User: The site on this Caulobacterales head-tail adaptor protein includes a lone tryptophan near the N terminus. How do replacements in a minibinder fare against it?
Target: MAWKPPGRSELRERVRFEVRRKGERVGGVIKEEWVTFCPDRRVRLLPQRGGESVIADRAAGVSVWILDVPADSVVRQITAAMRVVDARDEARTWDIKSPPLDLAGDDRWRTLTLEMGGSDG
Starting binder: SRSAEIIVIRDGDDARIYSEVREDGKLVAKLPVTIPLKRLPRVLRKIIREFKLEGVPVRIIFKEAPQ

Modelled complex:
């Protein structure tokens, strides 16, 4: 039940982290695009099992996921303004809903809350 | 203005933590995580630091898990 650091065999997904960059003004409109912030990392990426969220309300069609990634200098800089993309299926994307947290306190991992299925405009 | 609500549900030797951070009423961050109860003070301090909640109104609510 309680969070534990991933075992080696649990890092089964490959994802990248992207940030939206404000580009130059084009015809009076600021063009924004997703650019890679953190290239492919092996992660543990698990959906939260259903029904538990009496406390955290869930909109229909939105699922909450927990991502664990090995810490490094780039990973430590991930923010909630970024998104996660499955490297093997680029249609699978998640919004990031937390800063990275070091739950074990030994600076080896970062844990992120993700959402899939939200409106992305 | 920023505010936060942290709900801590004791479930035996575990703490189920649900954190929400709002800015001007809009949800800007959340954290649903379960950790060992003994780690709760350290994890709460990490939440405060990482979510930038120093000097921010934070409401912490403690509950017991239903049997």
């Amino acid at each position: 039940m309680a969070w534990k650091p991933p075992g080696r065999s649990e890092l089964r997904e490959r994802v990248r982290f992207e940030v939206r960059r404000k580009g130059e003004r084009v015809g009076g409109v600021i063009k924004e695009e997703w650019v890679t912030f953190c290239p492919d990392r092996r992660v543990r990426l698990l959906p939260q099992r259903g029904g538990e969220s009496v406390i955290a309300d869930r909109a229909a069609g939105v699922s909450v996921w927990i991502l664990d990634v090995p810490a490094d200098s780039v990973v430590r800089q991930i923010t909630a303004a970024m998104r996660v993309v499955d490297a093997r299926d680029e249609a699978r994307t998640w919004d990031i809903k937390s800063p990275p947290l070091d739950l074990a306190g030994d600076d080896r991992w970062r844990t992120l809350t993700l959402e899939m299925g939200g409106s992305d405009g | 203005s920023r505010s936060a609500e942290i709900i801590v549900i004791r479930d035996g030797d575990d703490a189920r933590i649900y954190s929400e951070v709002r800015e001007d009423g809009k949800l800007v961050a959340k954290l649903p995580v379960t950790i060992p109860l003994k780690r709760l003070p350290r994890v709460l301090r990490k939440i405060i630091r990482e979510f930038k909640l120093e000097g921010v109104p934070v409401r912490i609510i403690f509950k017991e898990a239903p049997q």

Advisor: Every structure and outcome here comes from computation, with nothing measured at the bench. Each round is compared with the baseline, the best design so far.

User: Is p.Lys30Asp, in the binder's third strand, deleterious to binding?

Advisor: Yes, it is predicted to be. Lys30 forms a salt bridge with target Glu115, rests against Lys97 and hydrogen-bonds to Thr113. Aspartate keeps only a backbone hydrogen bond to Lys97, and its new salt bridge with Arg58 apparently cannot compensate.

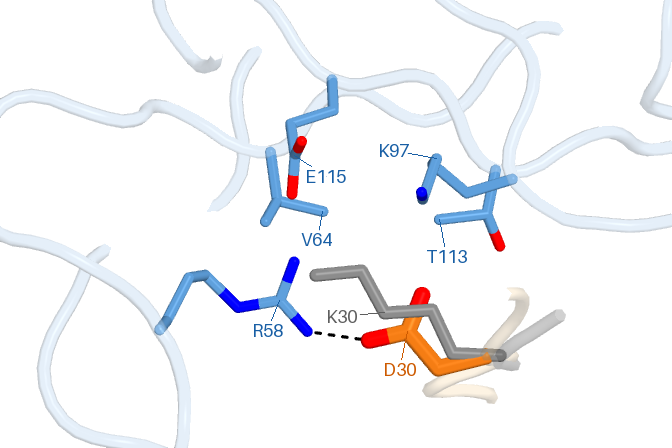
p.Lys30Asp near Arg58, Lys97 and Glu115, with the old side chain gray, the new one orange and target residues blue. Dashes in these pictures mark polar contacts in a single prediction; only those that persist from model to model count as bonds in the text.

User: Would p.Lys30Met bind better or worse?

Advisor: Far worse, by prediction. Methionine is long like lysine but cannot pair with target Glu115. The variant has no reliable pose, so the cause remains uncertain.

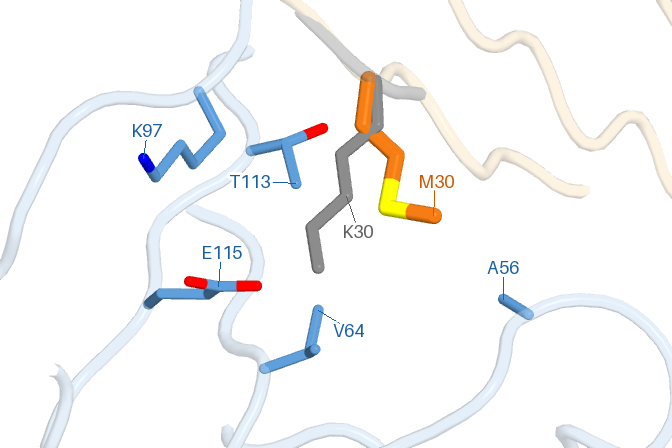
p.Lys30Met overlaid on the baseline pose, near Val64, Lys97 and Glu115.

User: With p.Arg39Lys, in the helix, would binding suffer?

Advisor: Yes, predicted binding suffers. Arg39 hydrogen-bonds to the backbone of target Ala104. Lysine retains the charge, but the complex cannot be placed with confidence, leaving the loss unexplained.

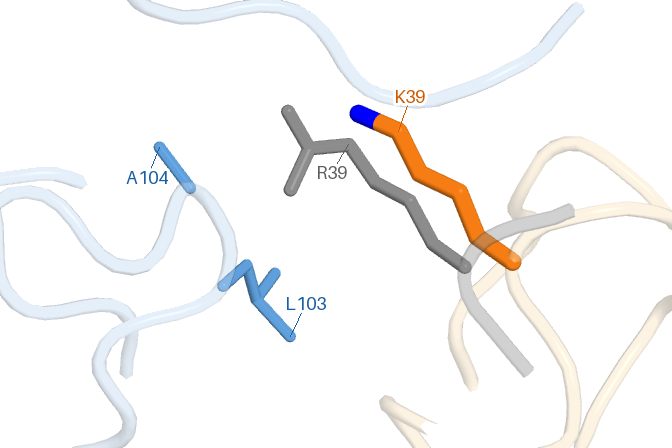
p.Arg39Lys beside Leu103 and Ala104.

User: Is p.Arg42Thr, further along the helix, harmful?

Advisor: Yes, in the model. Neither residue touches the target consistently, though binder Lys30 stops packing against target Lys97. Threonine suits helices poorly, so the effect may be indirect.

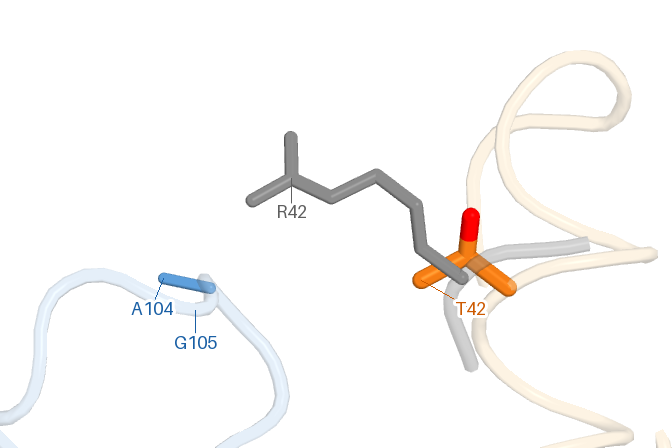
p.Arg42Thr near Ala104 and Gly105.

User: How would p.Lys63Tyr, in the fourth strand, compare with the baseline?

Advisor: Its predicted binding is much worse. Lys63 has no lasting contact with the target, and the tyrosine variant finds no dependable pose. The contacts do not explain this.

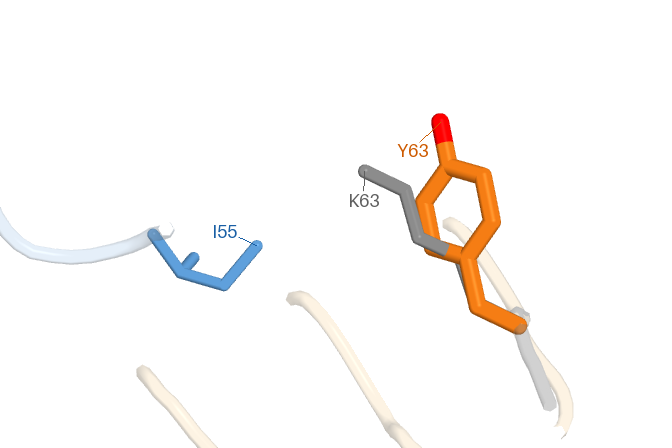
p.Lys63Tyr overlaid on the baseline pose, with Ile55.

User: Would binding suffer with p.Lys30Leu?

Advisor: No, it is predicted to improve, and this becomes the baseline. Leucine gives up the salt bridge with target Glu115 but packs against Val64 and Thr113, keeping the hydrogen bonds to Lys97 and Thr113. Since methionine fares badly, its compact, branched shape probably matters beyond hydrophobicity alone.

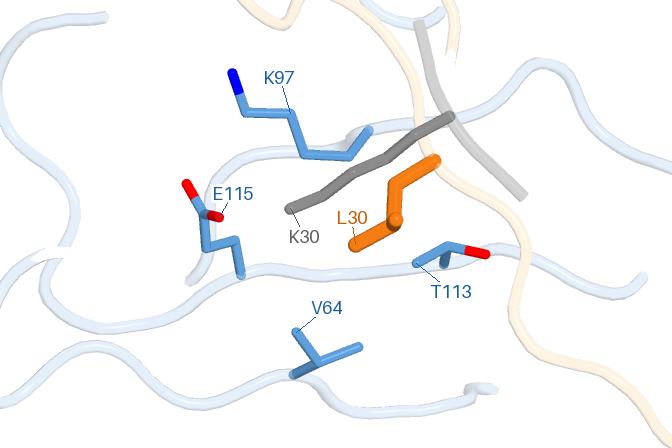
p.Lys30Leu among Val64, Lys97, Thr113 and Glu115.

User: Is p.Val33Ala, in the same strand, deleterious?

Advisor: Yes, severely so in the prediction. Val33 only grazes target Trp3 and Leu103, yet with alanine no convincing pose emerges. Valine favors strands and may brace this one for binding.

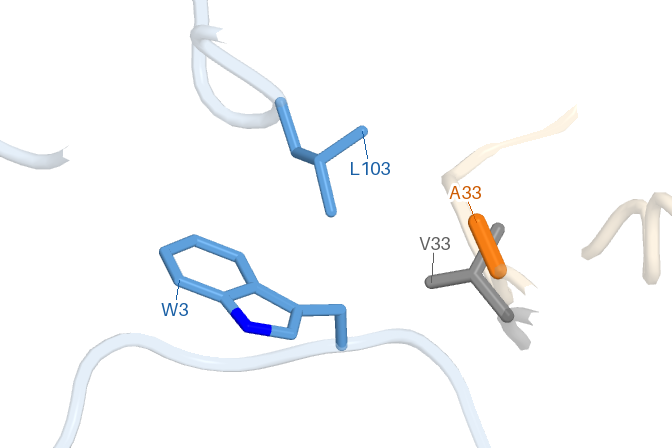
p.Val33Ala near Trp3 and Leu103.

User: Would neighboring p.Pro32Val bind better or worse?

Advisor: Better, the model says, so it joins Leu30 in the baseline. Proline packs against target Val64, Ile66 and Thr113. Valine loses Ile66 but gains a backbone hydrogen bond with Thr113, while Leu30 loses its own. Binder Asp14 and Val33 also settle against target Ala2 and Leu103, respectively. Valine has the backbone NH that proline lacks, which plausibly suits an edge strand.

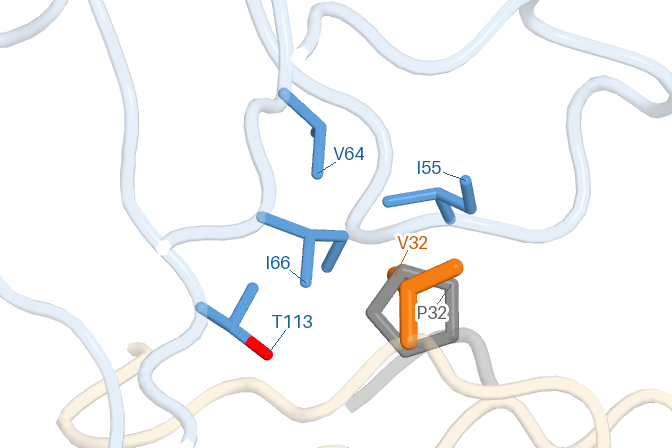
p.Pro32Val among Val64, Ile66 and Thr113.

User: If p.Thr34Trp is made, further along that strand, does binding suffer?

Advisor: Yes, predicted binding drops sharply. Thr34 lies against target Met1 and Ala2 and pairs backbones with Trp3. Tryptophan keeps Met1 and the pairing but loses Ala2, suggesting it is too bulky. New salt bridges elsewhere, to target Glu52 and Arg58, do not rescue it.

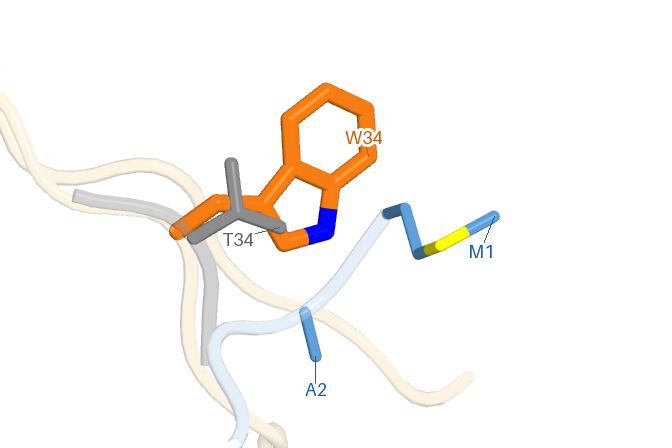
p.Thr34Trp beside Met1 and Ala2.

User: Is p.Arg39Ser detrimental?

Advisor: No, it is predicted to be neutral, and the baseline stands. Arg39 now just brushes target Leu103 and Ala104. Serine makes no stable contact, and binder Lys46 loses its hydrogen bond to target Asp102. Arginine seems dispensable here, although lysine fares worse in the starting design.

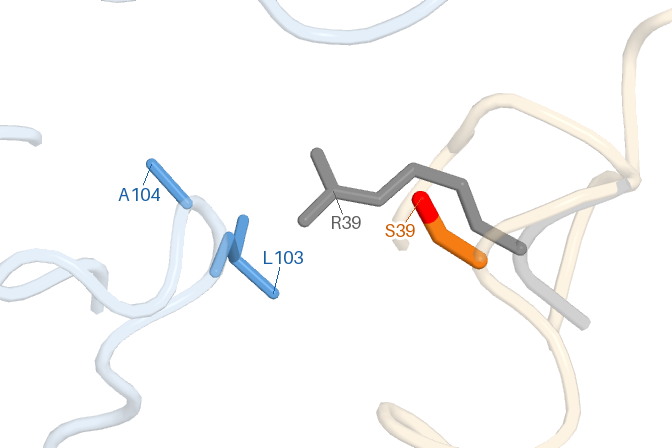
p.Arg39Ser near Leu103 and Ala104.

User: Is p.Asp14Arg, in the second strand, better or worse?

Advisor: Worse, as modelled. Asp14 rests against target Ala2, and arginine reaches Met1 as well. The added contact does not help, perhaps because a positive charge is unwelcome near the target's amino terminus.

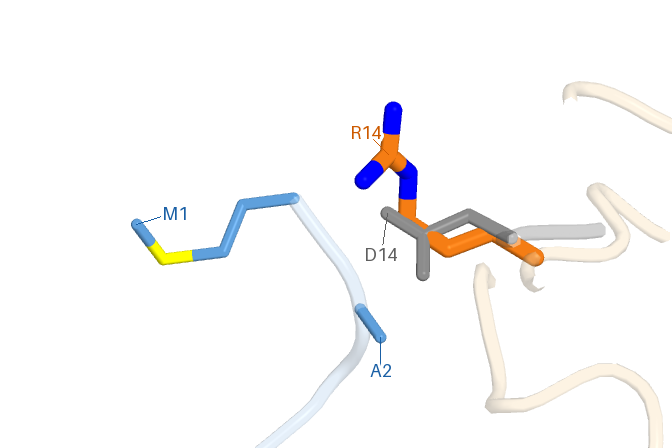
p.Asp14Arg beside Met1 and Ala2.

User: Would p.Leu27Glu, early in the third strand, cost any binding?

Advisor: No, predicted binding improves, and Glu27 is carried forward. Leucine scarcely reaches target Lys97, whereas glutamate forms salt bridges with both Arg58 and Lys97. These probably outweigh repulsion from nearby Glu115. Binder Leu30 also gains packing against target Val64 and Lys97.

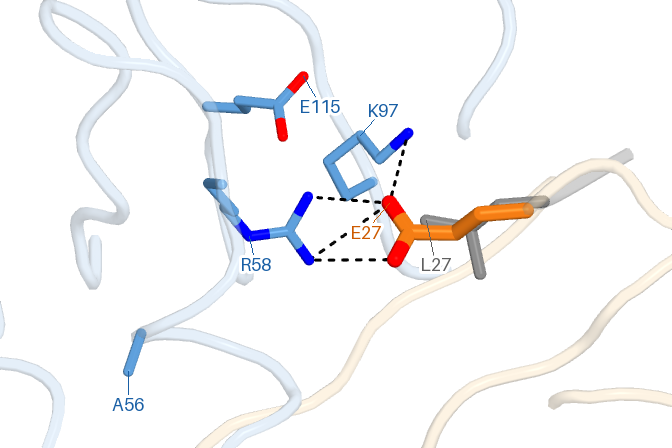
p.Leu27Glu near Arg58, Lys97 and Glu115.

User: Is p.Asp14Pro deleterious?

Advisor: Yes, the predicted loss is large. In this baseline, Asp14 hydrogen-bonds to the backbone of target Ala2. Proline keeps only the packing, and binder Thr34 comes away from target Met1 and Ala2. Together with arginine's result, this suggests that a short, acidic side chain suits the terminus.

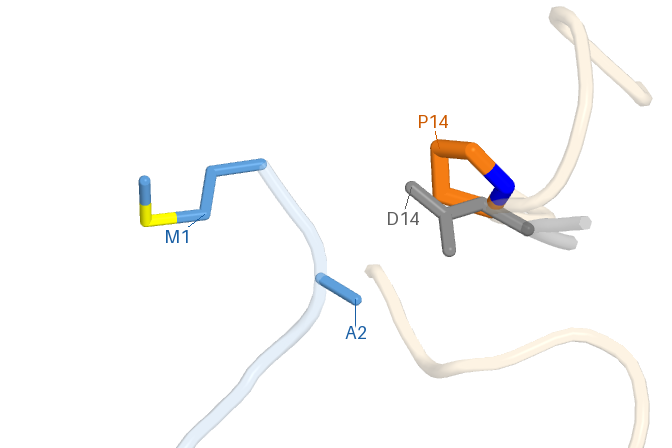
p.Asp14Pro beside Met1 and Ala2.

User: Would p.Glu50Val, near the helix's end, bind better or worse?

Advisor: Much worse, according to the model. Glu50 skims target Pro99, Pro100 and Leu101. Valine packs against Pro99, but the binder shifts, losing contacts with Ala2 and Ile55 and the salt bridge from its Glu27 to Lys97. A β-branched residue may sit poorly in this helix.

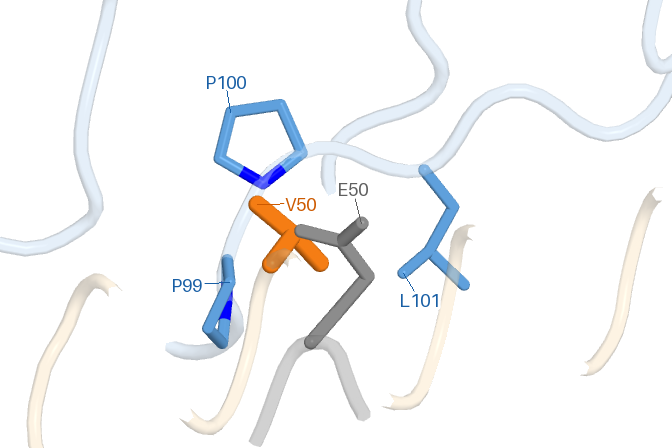
p.Glu50Val beside Pro99, Pro100 and Leu101.

User: Would binding suffer with p.Ile7Thr, in the first strand?

Advisor: No, it is expected to hold steady, so the baseline stays. Ile7 has only a marginal contact with target Val54, and the smaller, polar threonine has no persistent one. There seems little to lose.

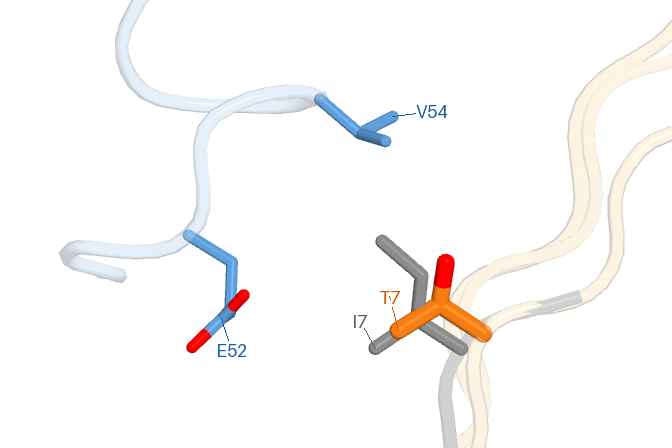
p.Ile7Thr near Glu52 and Val54.

User: Is p.Tyr18Leu, in the second strand, harmful?

Advisor: No, it is computed to be neutral, and is not kept. Tyr18 packs against target Glu52 and Ile55. Leucine covers both and adds Val54, so nonpolar bulk appears sufficient without an aromatic ring.

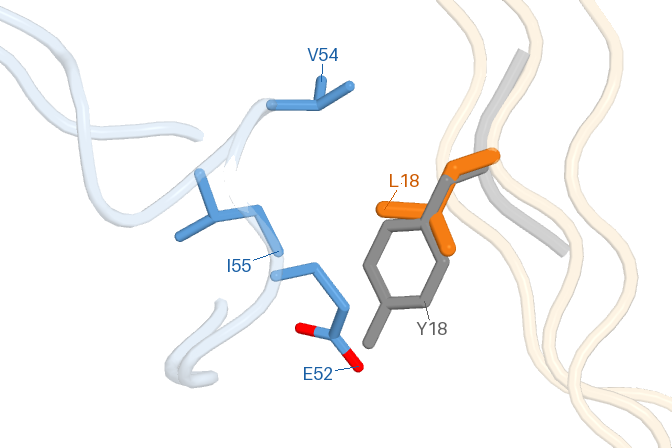
p.Tyr18Leu against Glu52, Val54 and Ile55.

User: How would p.Leu30Trp compare with the baseline?

Advisor: It is predicted to bind worse. Tryptophan keeps leucine's contacts with target Val64, Lys97 and Thr113 and adds Arg58 and Glu115. However, binder Glu27 loses its salt bridge with Lys97, and contacts with target Ala2 and Ile55 disappear. The large ring probably crowds the interface.

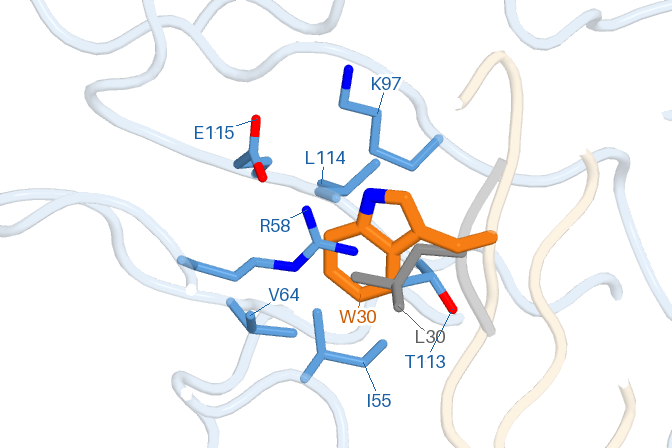
p.Leu30Trp among Arg58, Val64, Lys97, Thr113 and Glu115.

User: If p.Glu50Gln is made, does binding suffer?

Advisor: No, predicted binding stays about level, and the baseline is unchanged. Glutamine lightly touches target Ile78, Pro99 and Pro100. The binder again shifts and loses the salt bridge from its Glu27 to target Lys97, so those changes alone cannot explain valine's result. A long, polar side chain may matter more here than charge.

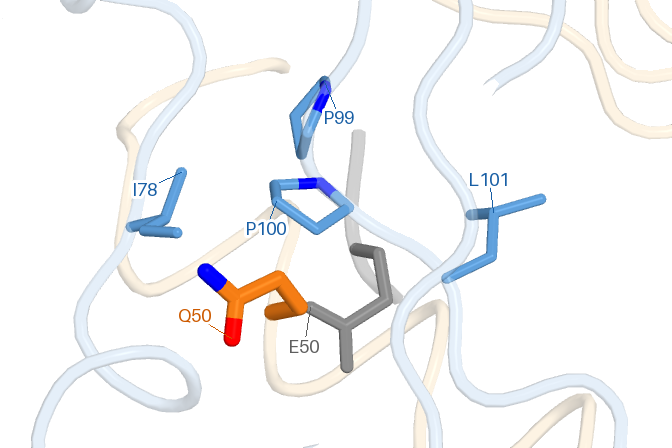
p.Glu50Gln near Ile78, Pro99, Pro100 and Leu101.

User: Which design comes out best overall?

Advisor: The one carrying p.Leu27Glu + p.Lys30Leu + p.Pro32Val. It is predicted to bind far better than the starting design, with a confidently modelled interface.
Final binder: SRSAEIIVIRDGDDARIYSEVREDGKEVALLVVTIPLKRLPRVLRKIIREFKLEGVPVRIIFKEAPQ

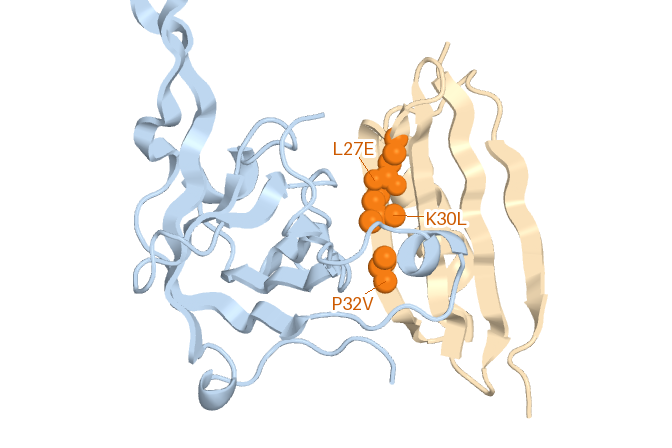
The final complex, with the target pale blue, the binder pale orange and side chains that differ from the start as orange spheres.

User: What does this target want from a binder?

Advisor: The predictions favor an edge strand that hydrogen-bonds to target Lys97, Thr113 and Trp3 through binder positions 30, 32 and 34. Along it, they prefer glutamate at 27 facing target Arg58 and Lys97, leucine at 30 and valine at 32 against Val64 and Thr113, valine at 33 against Leu103, and threonine at 34 beside Met1 and Ala2.

Around that strand, they favor aspartate at 14 by the target's N terminus, tyrosine or leucine at 18 against Ile55, and glutamate or glutamine at 50. They disfavor tryptophan at 30 or 34, methionine or aspartate at 30, proline at 14 or 32, arginine at 14, alanine at 33 and valine at 50. Lysine at 39, threonine at 42 and tyrosine at 63 also weaken predicted binding, so even positions with little or no contact deserve care.